Target: the phage transcriptional regulator AlpA from Burkholderiales, possibly a single domain of it.

Target sequence: MSNQLADQPRSMLRIEQVMERIQRGRSWIWEAVRRGEFPAPRRLSPRCTRWDSASVDQWIEQQLKEVL

Starting minibinder sequence: DSLAALRQRLIDEEIVESLYRILRRHFPREYGGADIEILRRAVRRVKEKEPAMYAYVSDLLAAGTLSESEKEEAVEIVVDPVEEAYAEVERELQ

Predicted complex (target, then binder):
């Protein structure tokens, strides 16, 4: 019926979900992956390329910590 | 032709041939009769429409360090947009 987990579960994000989470476009994401500045996706099957949500969230935290 | 352009053409063809095998192996009902020339045109469209995504895959292959199975895993990243382009090219030829 509903999600019963109290914790923030890890999930595997489609690129559209990544775009919304970090507020960047598709091209930006691929260029950043290419440069090694954003987490690379995992291929789960030929039609299933996904990003680990924990990795994306860790990247977000690192961006916020760049203030020093 | 410059040397860099020749290398890129070889990588593009490797991607086409890998996709041809991948699509026919994983989706034989849909692609068992696939036309490699239509696929080649589809890949070119993806290179034009999704240049950052394509460049990432191209760079992985260009590094020259991947096994055959690793090359297929890298190429599978572009399967979705290539399938869309394949359908577009097919319609245009009818």
């Amino acid at each position: 019926m509903s999600n019963q987990l109290a914790d923030q579960p890890r999930s595997m994000l489609r690129i559209e979900q990544v775009m919304e989470r970090i507020q960047r476009g598709r091209s930006w994401i691929w260029e950043a992956v290419r440069r090694g500045e954003f987490p690379a996706p995992r291929r789960l099957s030929p039609r299933c390329t996904r990003w680990d949500s924990a990795s994306v969230d860790q990247w977000i935290e690192q961006q916020l910590k760049e203030v020093l | 032709d410059s040397l860099a352009a020749l290398r890129q053409r070889l990588i593009d063809e490797e991607i086409v041939e890998s996709l041809y095998r991948i699509l026919r192996r994983h989706f034989p009902r849909e692609y068992g009769g696939a036309d490699i020339e239509i696929l080649r045109r589809a890949v070119r469209r993806v290179k034009e429409k999704e240049p950052a995504m394509y460049a990432y895959v191209s760079d992985l292959l260009a590094a020259g360090t991947l096994s055959e199975s690793e090359k297929e895993e890298a190429v599978e990243i572009v399967v979705d947009p290539v399938e869309e382009a394949y359908a577009e090219v097919e319609r245009e030829l009818q």

All structures and binding outcomes described here came from computational prediction, and none was measured.

## Variant 1: D80E

The predicted grip of the D80E variant on the target tightened relative to the starting design. On the binder's fourth helix, D80 had only grazed the target's R47, whereas E80 lay against it. Glutamate keeps the negative charge and adds a methylene, which probably gave it the reach to meet the arginine. This variant became the current lead.

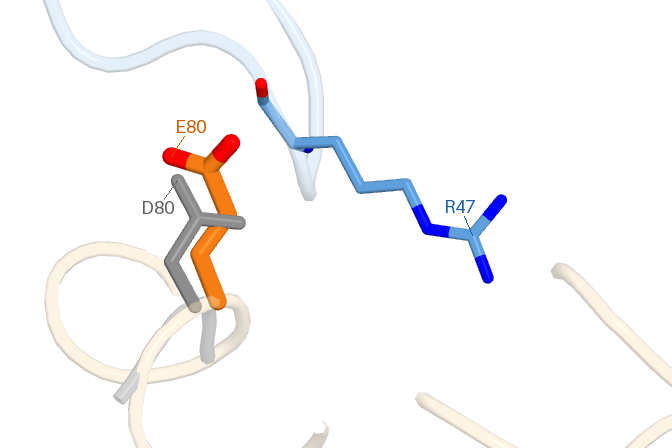
D80E beside the target's R47, with the old side chain in gray, the new one in orange and target residues in blue. Only one of the repeated predictions is pictured each time, with dashes for its possible hydrogen bonds; the text goes by what most predictions agree on, which may be fewer bonds.

## Variant 2: Y56W and E80Y

Together, Y56W and E80Y were predicted to destabilize the complex severely. No reliable binding arrangement emerged, so the new contacts were unknown. In the current lead, Y56 on the third helix rested against the target's W30, V33 and R34. Tryptophan may have been too bulky there, or tyrosine at binder position 80 may have sacrificed a useful charge beside the target's R47. Neither substitution was kept.

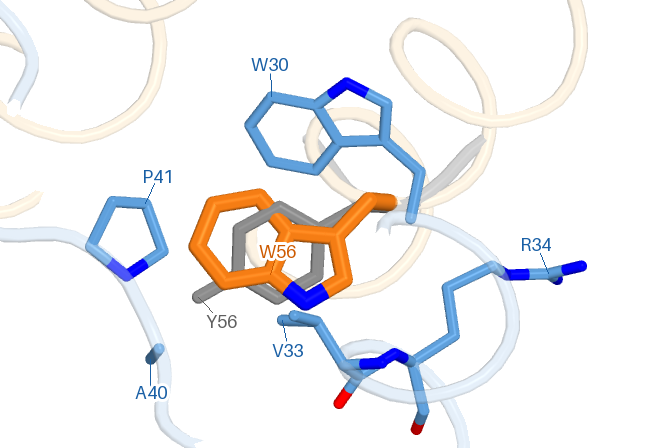
Y56W near the target's W30, V33, R34, A40 and P41, with the variant superimposed on the earlier design's pose.

## Variant 3: F27L and A52D

With F27L and A52D applied, modelled binding weakened sharply, and the binder could not be placed with confidence. Its loop residue F27 had covered the target's P46 and R47, while A52 on the third helix sat against the target's S27, W30 and E31. Leucine removed an aromatic face well suited to proline, and aspartate put an acid beside that glutamate. Either could have been responsible, and both were dropped.

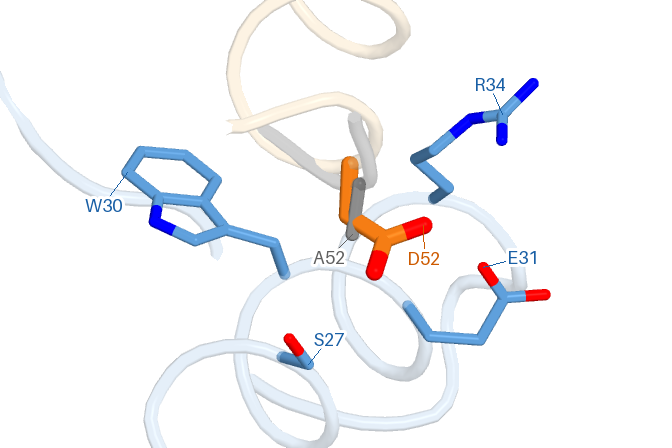
A52D with the target's S27, W30, E31 and R34.

## Variant 4: K49R

K49R left predicted affinity about level with the current lead. Neither lysine nor arginine at this position on the binder's second helix made a lasting contact with the target, so exchanging one positive side chain for another presumably mattered little. The current lead kept its lysine.

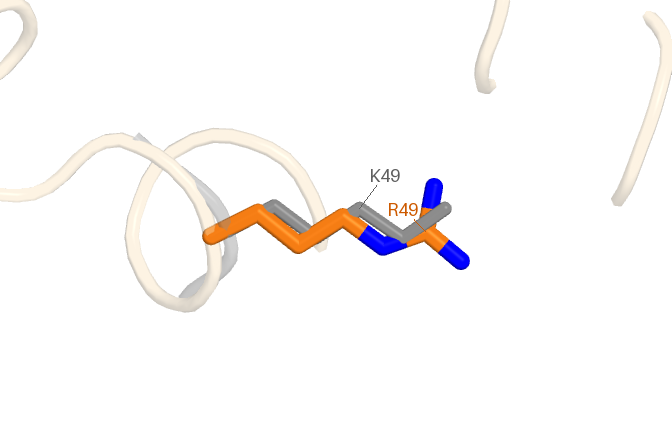
K49R, with no target residue near enough to be drawn.

## Variant 5: I77L

With I77L, the modelled complex seemed about as tightly bound as before. Isoleucine on the binder's fourth helix had leaned on the target's W30, and leucine met the target's T49 instead. These equally sized hydrophobic side chains apparently traded one contact for another of similar worth. I77 was retained.

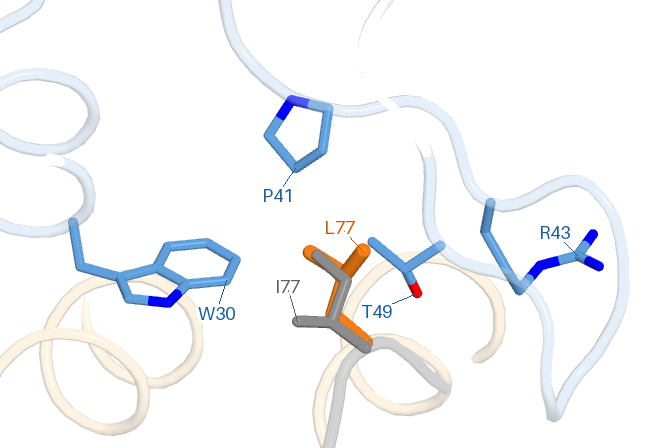
I77L among the target's W30, P41, R43 and T49.

## Variant 6: A52P and V78L

On this prediction, A52P and V78L made binding stronger. Like the alanine it replaced, P52 touched the target's S27, W30 and E31, and binder position 78 had no persistent target contact with either side chain. Elsewhere, the binder's I77 picked up the target's T49, while its E50 lost a salt bridge to the target's R26.

These contacts did not readily explain the gain. Proline may have stiffened the beginning of the third helix, or leucine may have improved the binder's internal packing. Both were carried forward in the new lead.

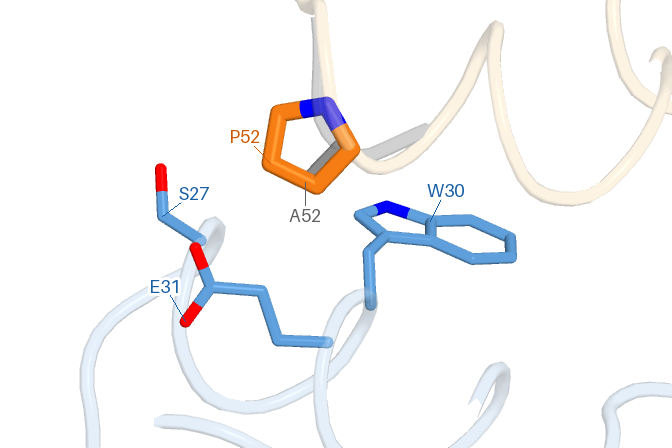
A52P next to the target's S27, W30 and E31.

## Variant 7: E76D, I77M and E80R

For the variant combining E76D, I77M and E80R, the predicted grip loosened drastically, leaving no trustworthy pose. All three lay on the binder's fourth helix. E76 had touched the target's P46 and formed a salt bridge with its R43, I77 had met its W30 and T49, and E80 its R47. Placing arginine opposite arginine was an obvious suspect, but the shorter aspartate or the flexible methionine could also have contributed. The set was discarded.

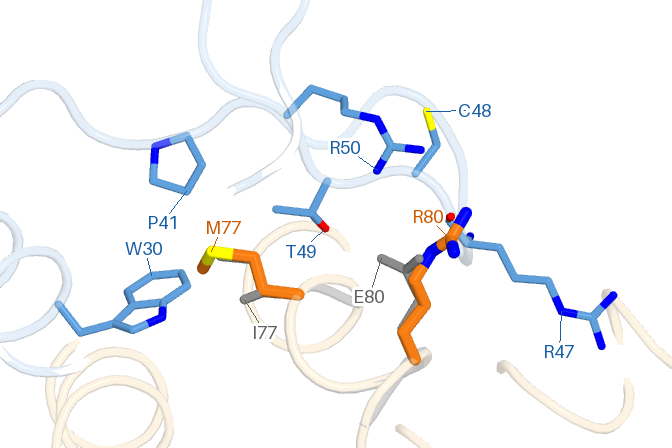
E80R and I77M, overlaid on the earlier design's pose, with the target's W30, P41, R47, C48, T49 and R50.

## Variant 8: D59N and V79I

D59N and V79I destabilized the computed complex. On the binder's third helix, D59 had formed a salt bridge with the target's R34, which neutral N59 merely brushed. On the fourth, I79 kept valine's contact with the target's P46 and also reached R47.

The binder's E50 regained its bridge to the target's R26, but A55, E76 and I77 lost touch with the target's R34, P46 and T49, respectively. The missing charge was a plausible cause, although the bulkier isoleucine could also have shifted the fit. The current lead stood.

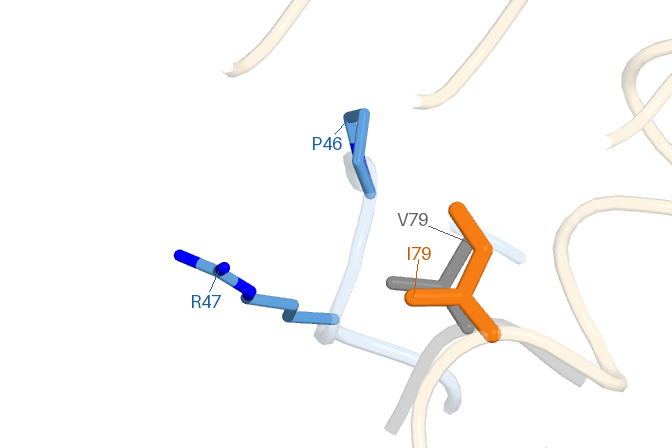
V79I beside the target's P46 and R47.

## Variant 9: F27Y and E30K

When F27Y and E30K were introduced, binding was expected to weaken greatly, and no dependable complex was obtained. In the binder's loop, F27 had lain over the target's P46 and R47, and E30 had formed a salt bridge with that arginine. Lysine likely turned attraction into repulsion, though the added tyrosine hydroxyl could not be cleared of blame. Neither change was adopted.

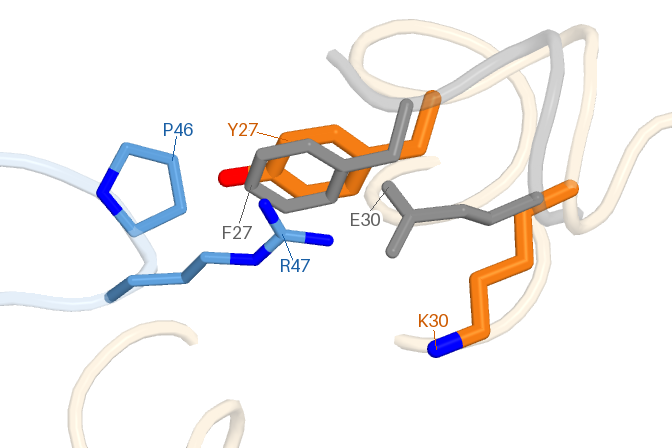
F27Y and E30K with the target's P46 and R47.

## Variant 10: E80R and E83D

With E80R and E83D, predicted affinity fell far below that of the current lead, and the binder's placement became uncertain. Both of these fourth-helix glutamates had lain against the target's R47, with E83 forming a salt bridge. Reversing one charge and shortening the other side chain probably undermined the acidic surroundings of that arginine. Both glutamates stayed.

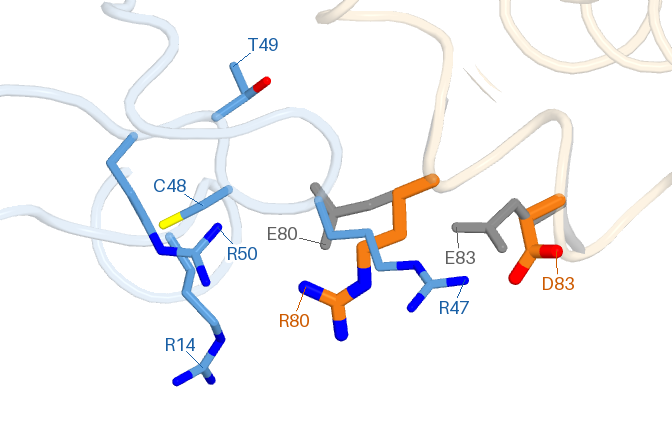
E80R and E83D, superimposed on the earlier design's pose, near the target's R14, R47, C48, T49 and R50.

## Variant 11: E30N, Y56L and D59E

With E30N, Y56L and D59E, the modelled complex seemed much more loosely bound, without a credible pose. Asparagine removed the charge that binder E30 had offered the target's R47. Leucine took away the ring that had spanned the target's W30, V33 and R34, and glutamate lengthened the acid paired with R34. The damage could not be assigned among them, and none was kept.

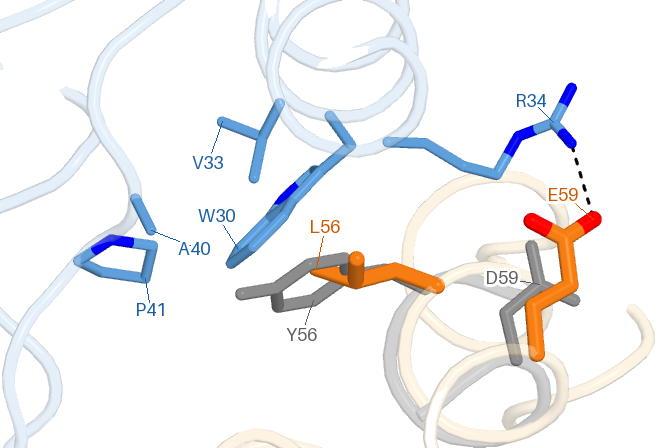
Y56L and D59E with the target's W30, V33, R34, A40 and P41.

## Variant 12: D59Y

The prediction for D59Y was weaker binding. Tyrosine lay against the target's R34 but could not replace aspartate's salt bridge, and the binder's P52 and A55 lost their contacts with the target's W30 and R34, respectively. Taken with the D59N variant, this suggested that the site preferred a compact acid to a neutral side chain. D59 remained.

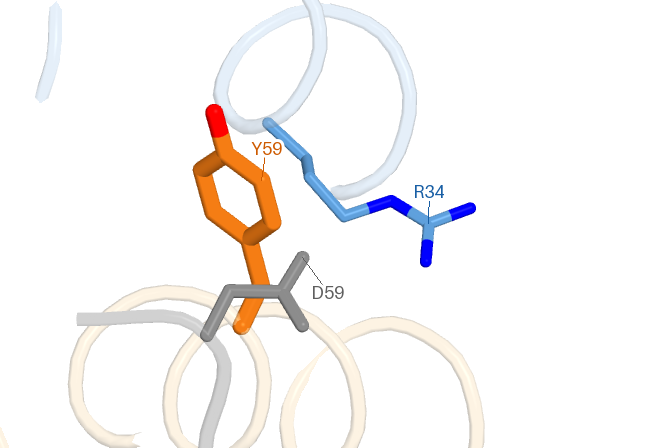
D59Y beside the target's R34.

## Variant 13: V79E

The V79E variant had a looser predicted grip on the target. Valine had rested on the target's P46, whereas glutamate formed a salt bridge with the target's R43 and a hydrogen bond to the backbone of R47. Meanwhile, the binder's E76 lost the target's P46, and I77 lost its T49. The new polar bonds apparently did not repay the lost packing and the cost of stripping water from a carboxylate. Valine was kept.

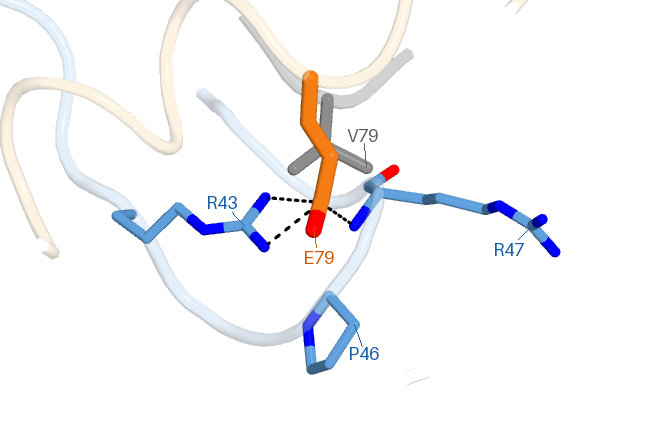
V79E with the target's R43, P46 and R47.

## Variant 14: A55R

A55R was computed to destabilize the complex. Alanine on the binder's third helix had tucked against the target's R34. Arginine still touched that residue but brought a second positive charge close to it, so repulsion was the likely cost. The substitution was set aside.

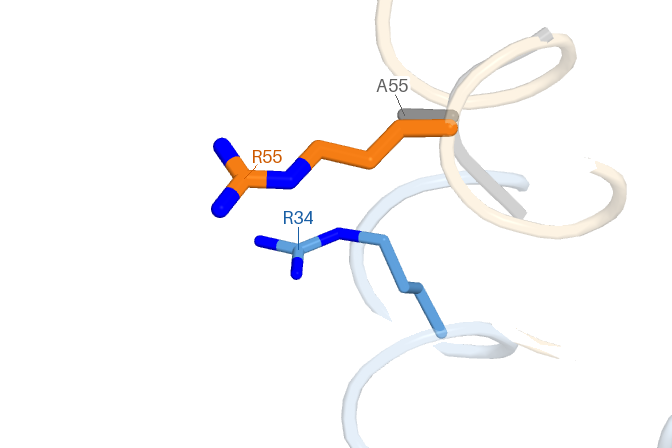
A55R next to the target's R34.

## Variant 15: P52E, E73Q and E83D

Applying P52E, E73Q and E83D weakened modelled binding severely, and no convincing arrangement was found. Binder P52 had sat against the target's S27, W30 and E31, E73 against its R43, and E83 had formed a salt bridge with its R47. The variant thus put an acid near the target's E31, removed one near R43 and shortened one near R47. Each was a possible liability, and the current lead was unchanged.

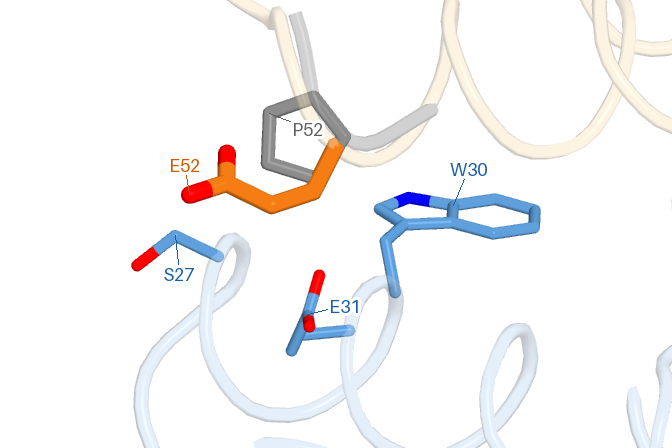
P52E with the target's S27, W30 and E31.

## Variant 16: K49R, S69R and E76Y

With K49R, S69R and E76Y, predicted affinity rose far above that of the current lead. Binder positions 49 and 69 made no sustained target contact before or after. E76 had touched the target's R43 and P46, and Y76 gave up the salt bridge to R43 but lay along the whole stretch of R43, L44, S45 and P46. The binder's I22 also gained the target's P46, while I77 exchanged the target's T49 for R43.

An aromatic ring spread over this strand and the adjoining proline was the most plausible source of the gain, particularly as K49R alone had made little difference. E76Y was not tested by itself, however, so the arginines may have helped. All three entered the new lead.

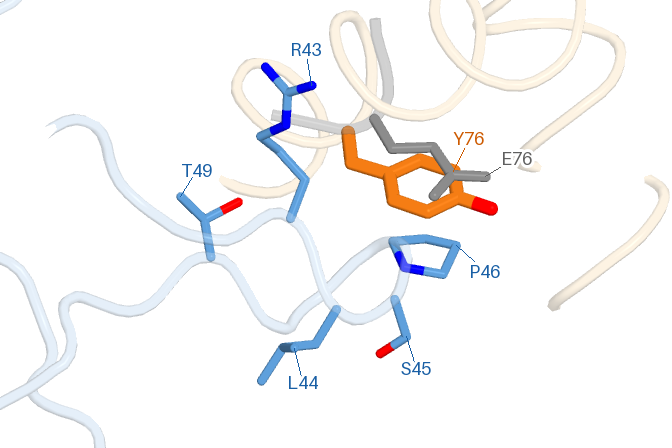
E76Y with the target's R43, L44, S45, P46 and T49.

## Variant 17: Y76R

On this prediction, Y76R made binding much weaker. Arginine kept tyrosine's contacts with the target's S45 and P46 but lost R43 and L44. This supported an important role for the ring, although repulsion from the target's R43 may have added to the penalty. Y76 was retained.

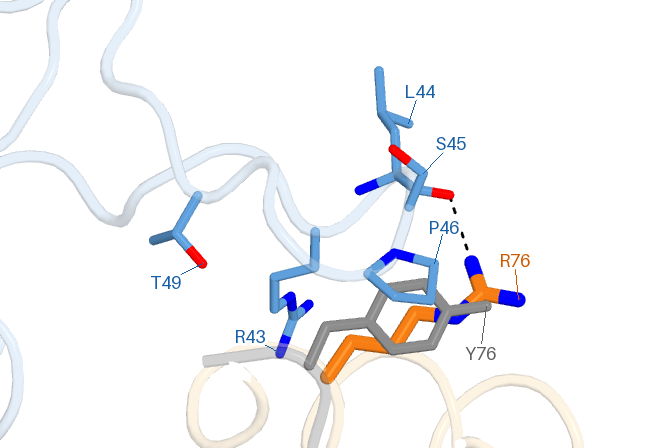
Y76R with the target's R43, L44, S45, P46 and T49.

## Variant 18: E83Q

With E83Q, the predicted grip on the target loosened. The binder's salt bridge to the target's R47 gave way to a hydrogen bond. Because glutamine is nearly the same size and shape as glutamate, the loss pointed to the charge itself. E83 was kept.

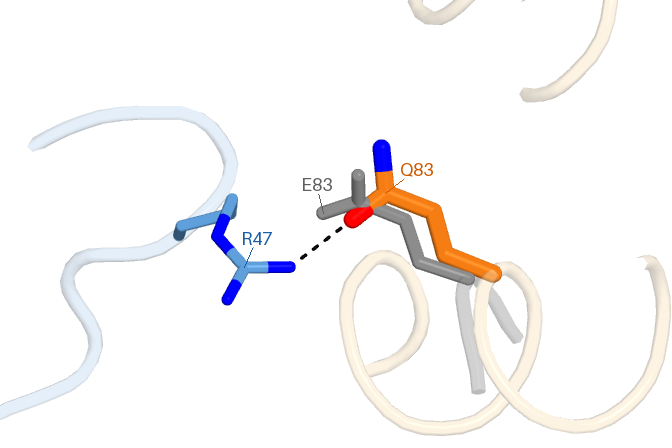
E83Q beside the target's R47.

## The final design and the target's preferences

The best design was variant 16, which carried K49R, A52P, S69R, E76Y, V78L and D80E. It was predicted to bind far better than the starting design, with a confidently modelled interface.

Final sequence: DSLAALRQRLIDEEIVESLYRILRRHFPREYGGADIEILRRAVRRVKEREPPMYAYVSDLLAAGTLSEREKEEAVYILVEPVEEAYAEVERELQ

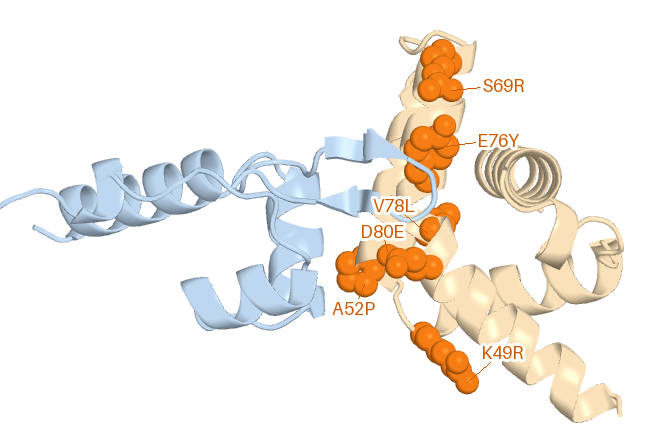
The whole final complex, with the target in pale blue, the binder in pale orange and side chains that differ from the start as orange spheres.

The predictions favored a binder that covered two patches with aromatic and hydrophobic side chains and met the neighboring arginines with acids. On the target's helical patch, from S27 to R34, the binder's P52, M53, Y56 and I77 gathered around the target's W30. The target's R34 was best served by a small residue at binder position 55 and aspartate at 59.

On the target's strand and loop, from R43 to R47, the predictions favored tyrosine at binder position 76, with I22, H26, F27 and V79 also surrounding the target's P46. The target's R47 was flanked by glutamates at binder positions 30, 80 and 83, where length appeared to matter at 80 and charge at 83.

The clearest things to avoid were arginine at binder positions 55 or 76, loss of the acid at 59 or 83, and an acid in place of V79. Positive residues at 30 or 80, acids at 52 and replacements for F27 or Y56 also looked risky, though they were tested only in combinations. Salt bridges alone were a poor guide to predicted binding, since the largest gain came in a variant that traded one for broader aromatic contact.